Q: The target is a HEAT repeat domain-containing protein from Streptomycetaceae.

Target sequence: MIAADAHLPITLLDDPDPGIREVAAYALAAASSRAGEISAALHARFRVEDHARVRAGMLLAIAQLAREHRHEDATAFTRALWSDPARPAEVRVGAALGWLCQVDDPVPDTLRTTIEESVTPELCRLLSPSPWMRQVDDRGAEGLPHTLWQMLDPDTWPGPPEPVF

Starting minibinder: RERYWKFFKGMSIIALVVLSEFIALVQKEMKKRGFKSLEEFKKTKYYKKLREKLLKKFEKEVEKLKKEFR

Computed backbone of the complex, before any changes:
């Protein structure tokens, strides 16, 4: 259904409801066909998207689609965004998360710096309603920092609370 | 990193399923009510109800997914 009628999910990227735009982006990221057309539509909507939460989610959708279809241009695209200090924090963090999900390379020091500079209580509150940013750990405003530190330093992240002796 | 990618992939598949159901329901309701234009139908209370149903179902299914990654 979705593959045969890709136009309908793409037109939902322009829905007046930001929740619908976000779900449409995530659904399009799961596409098995027409990945080039879908990537172009996601990029086009990202450029005009004013809702910070949806903007970050579209970067994740772009990254996932690129990983599934081996679109190497998206790796450079996300790196250009998270490394640019002039970009809004939700764009830098969304692009950083997208990059981390696309590649297995060691985490660059500049990406760590970007996270340290950009992840503030204000950004966490802004992004906490996002199902992905919040829902992995369900810690509300703390979910985003927790998720990021798990991805950045998995060996040093203290896991669940330790038993007390 | 792989664990969080797998979570997002699962969430995107859920989004695909629930959005496909939503699209089918919108098309069915448009035919039932005699609407030919999606832009016209989007202004109605019928579309707004279907949108709320979609968003609620998506959140519910994502909650189930979170338990797999706990």

A: Nothing here is measured: the structures are predicted, and each effect comes from comparing computed interfaces.

Q: With the starting binder as the template, does S20→N leave binding intact?

A: Yes, predicted binding is essentially untouched. S20, in the binder's first helix, rests against the target's I2, and asparagine only grazes that residue. Elsewhere, binder R70 gains a salt bridge to target D138. The I2 contact appears to matter little, and the template keeps serine.

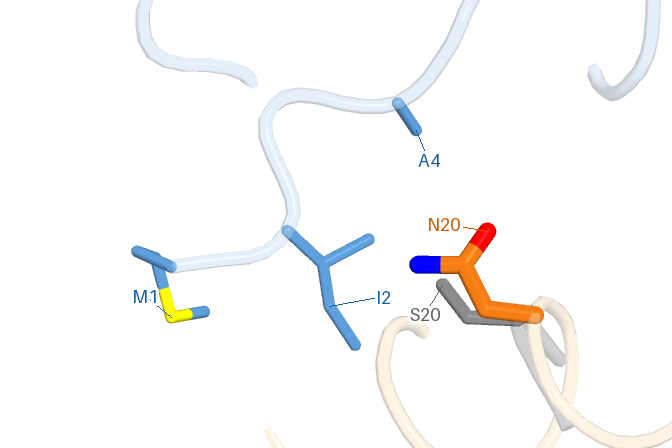
S20→N near target M1, I2 and A4, with the old side chain gray, the new one orange and target residues blue. Throughout, dashed lines are the polar contacts of just the one model drawn; the text goes by what most predictions agree on, which may be fewer bonds.

Q: Does the I13→F variant bind less or more avidly than the template?

A: About equally, in the model. Isoleucine and phenylalanine both just brush target A30, so the larger ring finds no new surface to cover. Binder Y4 trades target Q150 for C101, and binder E63 pairs with target R134, with no clear net effect. I13 stays.

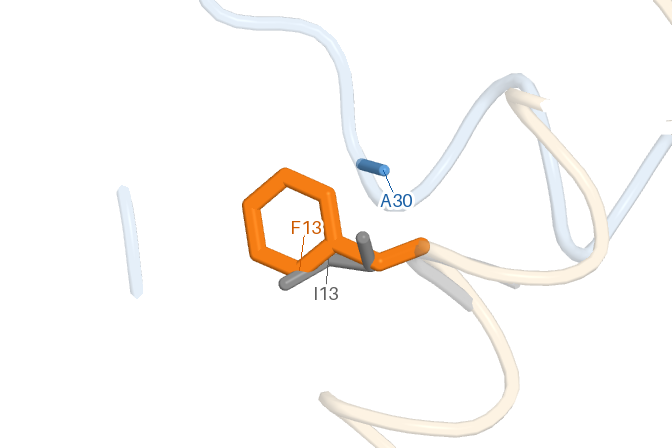
I13→F beside target A30.

Q: What happens to binding when the binder carries A15→D?

A: It is predicted to deteriorate sharply, and the mutation is dropped. A15, midway along the first helix, lies against target Y26 and A27. With aspartate, the model cannot place the binder reliably, so there are no new contacts to read. Burying a charge on this nonpolar surface is probably too costly.

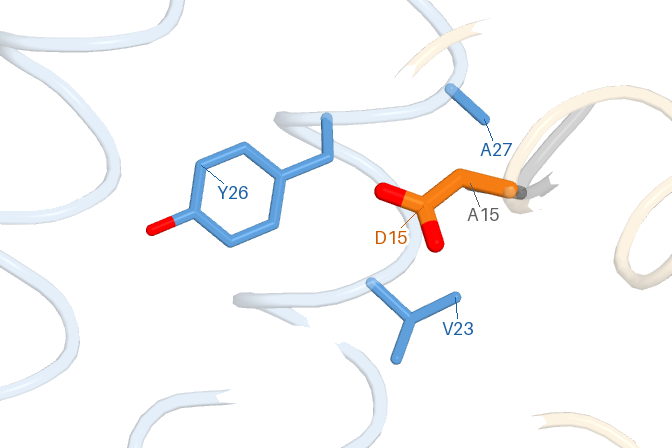
A15→D with target V23, Y26 and A27.

Q: Does L19→Y leave binding intact?

A: No, it impairs predicted binding. One turn beyond A15, binder L19 nestles among target P9, L12, A24 and A27. Tyrosine keeps the last three but loses P9, while binder L16 comes away from A27. The bulky ring may fit this hydrophobic patch poorly and disturb its neighbors. The template keeps leucine.

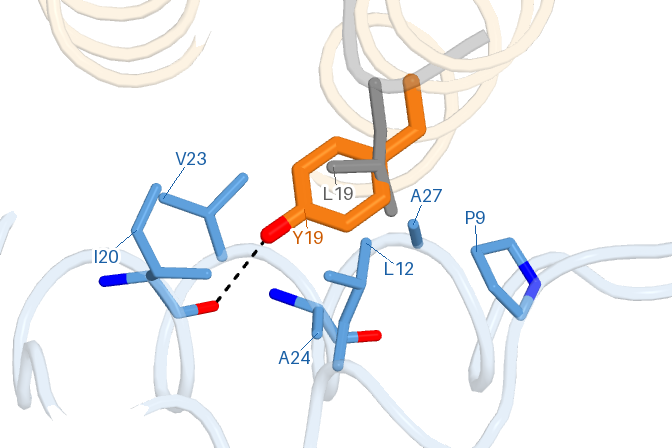
L19→Y among target P9, L12, I20, V23, A24 and A27.

Q: Is the W5→F variant a weaker or stronger binder than the template?

A: Neither, by prediction. Near the start of the first helix, W5 covers target R67, E68 and C101, whereas phenylalanine reaches only R67. Binder Y4 moves from target Q150 to C101, which may compensate. The full tryptophan ring seems unnecessary, but with no gain it stays.

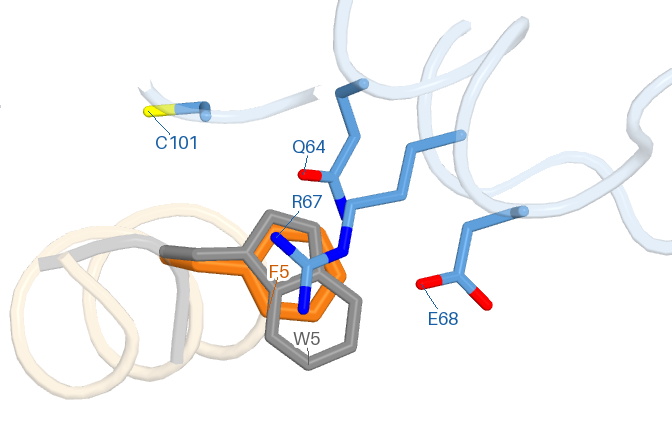
W5→F with target Q64, R67, E68 and C101.

Q: What happens with I13→G?

A: Computed binding stays level. Glycine, like isoleucine, hardly meets target A30, and binder S12 gains a hydrogen bond to that residue's backbone. Since both enlarging and removing the side chain make little difference, position 13 probably contributes little to the interface. The template is unchanged.

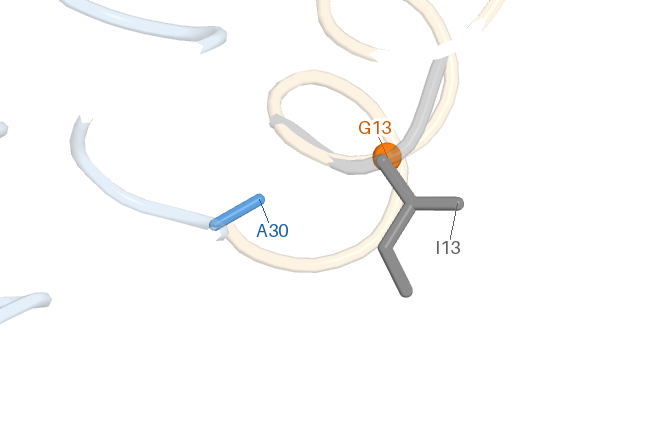
I13→G beside target A30.

Q: Does Y4→M leave binding intact?

A: Yes, and the prediction is that it improves it. Binder Y4 lies against target V136, T147, Q150 and M151, with a hydrogen bond to Q150. Methionine gives up V136 and Q150, keeps T147 and M151, and reaches W132. Binder L19 also picks up target V23. A flexible, nonpolar chain may settle into this site well enough to outweigh the lost hydrogen bond. This variant becomes the template.

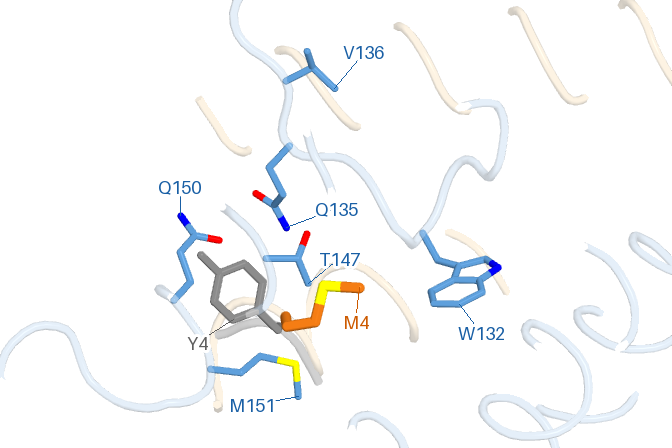
Y4→M among target W132, Q135, V136, T147, Q150 and M151.

Q: Does F8→I bind less or more avidly than this new template?

A: About equally, according to the model. Binder F8 sits in a pocket formed by target Y26, L60, A61, Q64 and W132, and isoleucine touches only L60 and Q64. Elsewhere, binder M4 gains target V136 and binder R1 hydrogen-bonds to the backbone of target L100, while binder L19 loses target V23. A smaller hydrophobic residue seems sufficient, but F8 is retained.

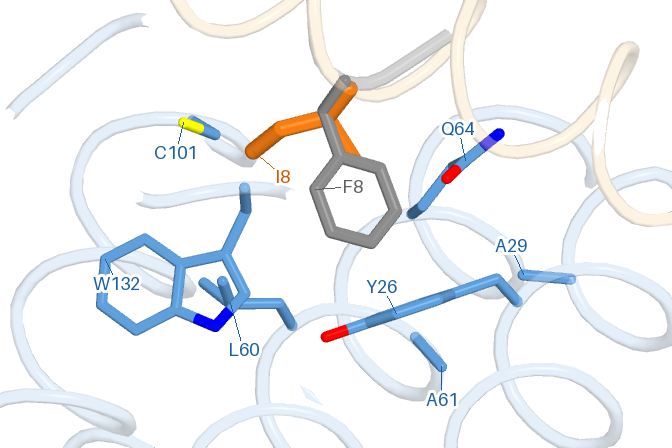
F8→I with target Y26, A29, L60, A61, Q64, C101 and W132.

Q: What happens to binding when the binder carries K42→Q?

A: It probably improves, in the model. K42, on the binder's second helix, forms a salt bridge with D15 in a target loop, and glutamine replaces this with a hydrogen bond. Binder Y47 now also leans on D15, and binder W5 reaches target A63. Exposed salt bridges often yield little, so a shorter, neutral partner may suit this loop better. The template now carries Y4→M/K42→Q.

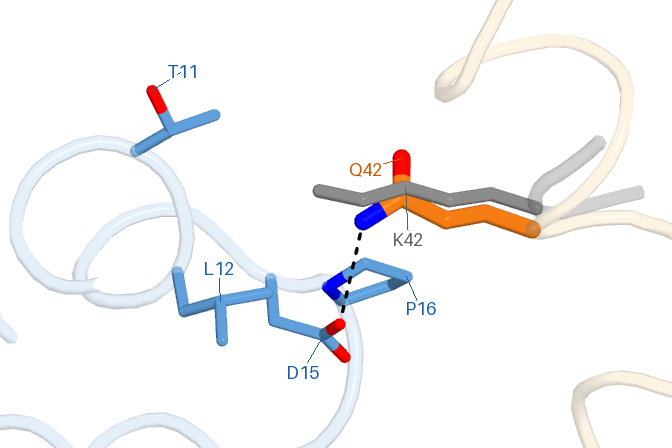
K42→Q near target T11, L12, D15 and P16.

Q: Does E59→D leave binding intact?

A: Yes, the computed outcome is essentially the same. E59, on the binder's third helix, has no lasting contact with the target. Aspartate forms a salt bridge with target R134 and hydrogen-bonds to it through the backbone. Meanwhile, binder M4 swaps target T147 for C101, and binder W5 loses target A63. The new polar contacts bring no clear benefit, so E59 stays.

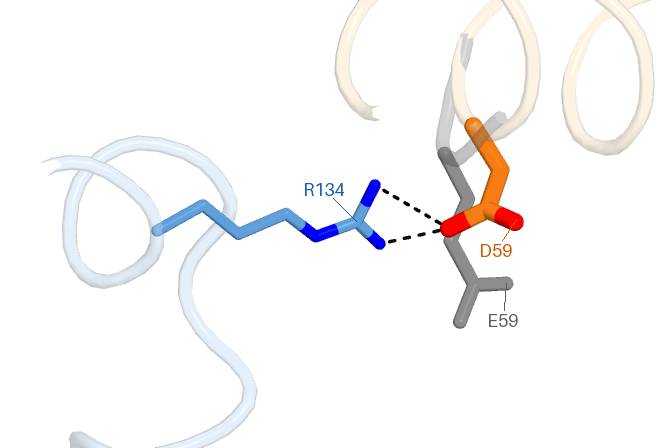
E59→D beside target R134.

Q: Does the L19→S variant bind less or more avidly than the template?

A: Its predicted avidity is about the same. Of leucine's target partners, P9, L12, V23, A24 and A27, serine keeps only P9, and binder I23 also loses target L8. The contacts do not explain why this costs so little. Taken with the tyrosine variant, it suggests that the site tolerates a gap better than extra bulk. L19 remains.

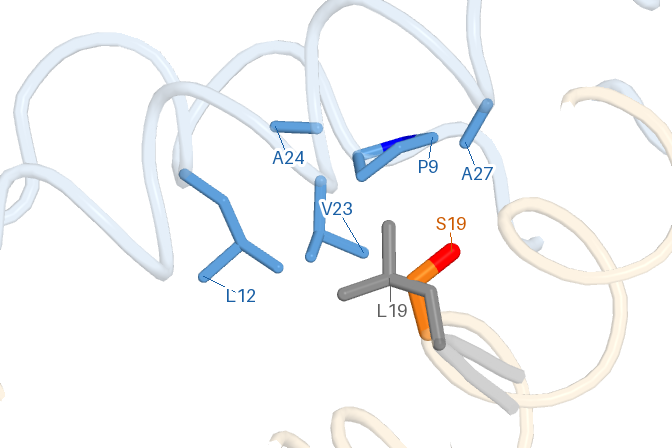
L19→S among target P9, L12, V23, A24 and A27.

Q: What does K9→Q do to binding?

A: Binding is expected to deteriorate. K9, in the binder's first helix, forms a salt bridge with target E68, and glutamine offers only a hydrogen bond. New contacts from binder S12 to target Y26 and A30 do not make up the difference. The same substitution helped at position 42, but here the charge itself appears to matter. The template keeps lysine.

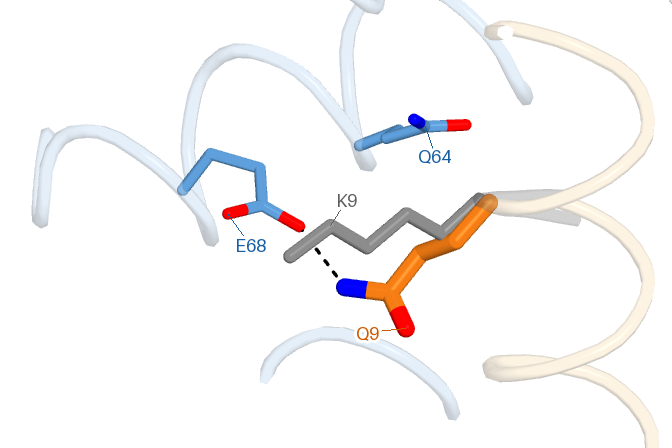
K9→Q with target Q64 and E68.

Q: Does F8→D leave binding intact?

A: No, the model has it impairing binding. Aspartate only skims target Q64 and leaves the rest of the phenylalanine's pocket unoccupied. Binder M4 also loses target W132 and T147, though it gains C101. Since isoleucine is tolerated, the likely problem is a short, charged group where the target favors a hydrophobic one. F8 stays.

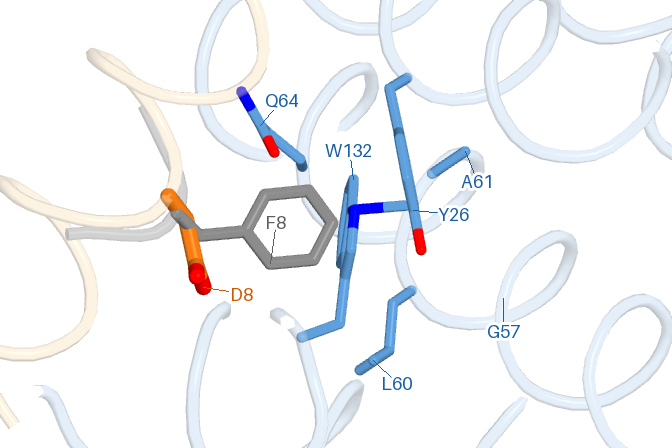
F8→D with target Y26, G57, L60, A61, Q64 and W132.

Q: Does K9→Y bind less or more avidly than the template?

A: Less avidly, by prediction. Tyrosine rests on target Q64 and abandons the salt bridge to E68. Binder S20 and V62 also lose touch with target I2 and P131, respectively. Both neutral replacements fall short, which supports a need for positive charge opposite E68. K9 is kept.

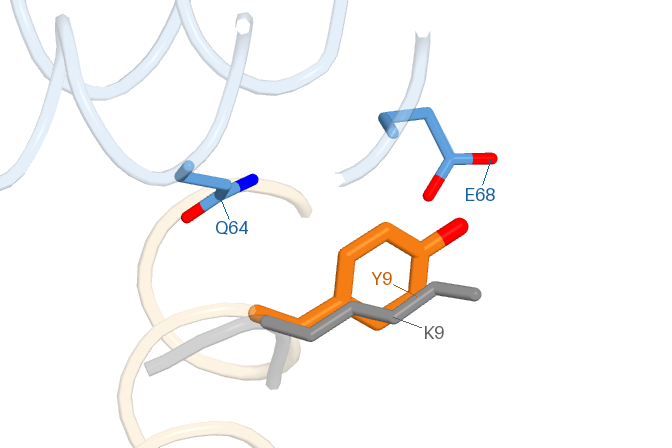
K9→Y with target Q64 and E68.

Q: What happens when the binder carries A15→W?

A: Predicted binding deteriorates greatly. Tryptophan keeps alanine's contacts with target Y26 and A27 and adds V23, but binder M4 and F7 both lose target W132. The large ring probably wedges the first helix out of position. With aspartate also faring so poorly, this spot seems to need a residue that is both small and nonpolar. Alanine stays.

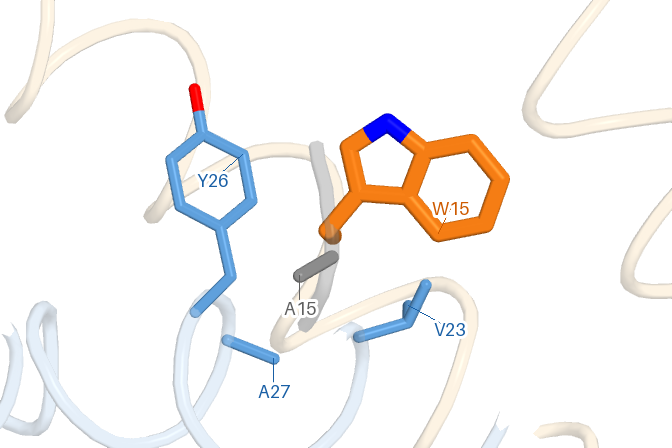
A15→W with target V23, Y26 and A27.

Q: Does M4→Y, which restores the starting residue, leave binding intact?

A: No, modelled binding is impaired. Tyrosine still touches target T147 and M151 but loses W132, and binder F7 comes away from target W132 and R134. Methionine is thus favored with either lysine or glutamine at position 42, plausibly because it reaches W132 while leaving room for F7. The template keeps M4.

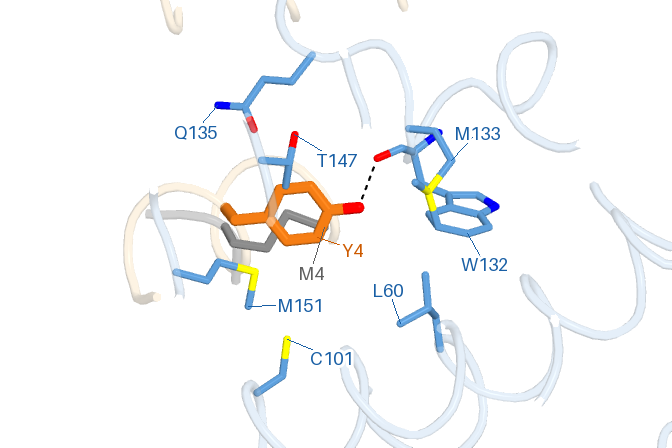
M4→Y among target L60, C101, W132, M133, Q135, T147 and M151.

Q: Does the K66→A variant bind less or more avidly than the template?

A: More avidly, in the prediction. K66, late in the binder's third helix, lies against target R134, and alanine preserves that contact. Binder F69 now meets target Q135, and binder R70 hydrogen-bonds to the backbone of R134, although binder M4 and W5 shed some contacts. Removing a long, positive side chain beside an arginine may ease repulsion and let the end of the helix settle closer. K66→A joins the template.

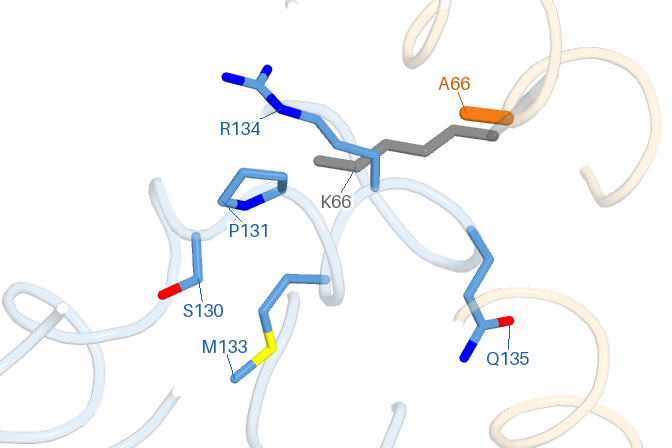
K66→A near target S130, P131, M133, R134 and Q135.

Q: What happens to binding with R51→Y?

A: It is predicted to deteriorate. R51, on the binder's third helix, lies against target D17 and I20 and forms a salt bridge with D17. Tyrosine keeps both contacts but reduces the salt bridge to a hydrogen bond, and binder F69 loses target Q135. As at position 9, the charge pairing seems worth preserving, so R51 stays.

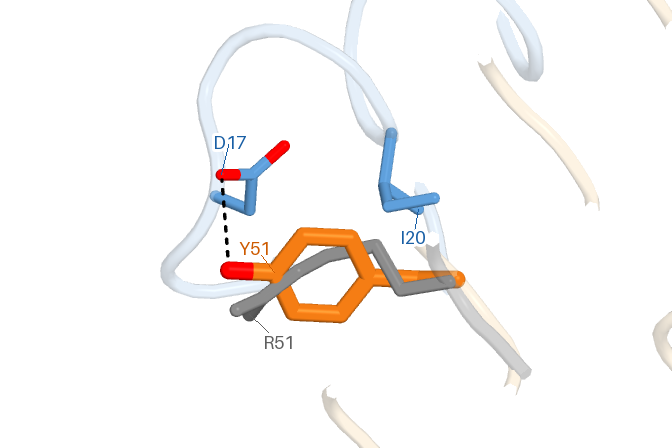
R51→Y with target D17 and I20.

Q: Which design is best overall?

A: The one carrying Y4→M/K42→Q/K66→A. It is predicted to bind far better than the starting design, with a confidently modelled interface.

Final sequence: RERMWKFFKGMSIIALVVLSEFIALVQKEMKKRGFKSLEEFQKTKYYKKLREKLLKKFEKEVEKLAKEFR

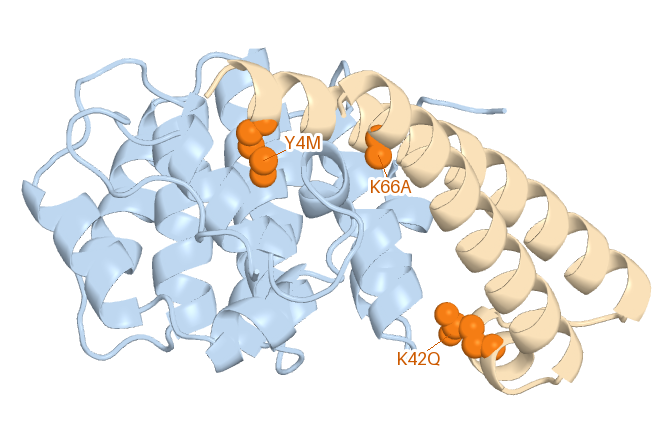
The final complex, with the target pale blue, the binder pale orange and the side chains that differ from the start shown as orange spheres.

Q: What does this target want from a binder?

A: The predictions favor a largely hydrophobic face along the binder's first helix. Methionine suits position 4 better than tyrosine, reaching target W132 and M151. Position 8 needs a hydrophobic residue, phenylalanine or isoleucine, against target L60 and Q64. Position 15 is the most sensitive, favoring a small, nonpolar alanine against target Y26 and A27. Binder F7, M11, F22, I23 and F58 extend the modelled hydrophobic surface, though none of them is varied.

Around that face, the model favors positive charge at binder positions 9 and 51, opposite target E68 and D17. It prefers glutamine to lysine at 42, beside target D15, and alanine to lysine at 66, beside target R134. Binder positions 5, 13, 20 and 59 tolerate the changes tried, and 19 accepts serine.

The predictions argue against negative charge at binder positions 8 and 15, bulky aromatics at 15 and 19, and neutral replacements for K9 or R51.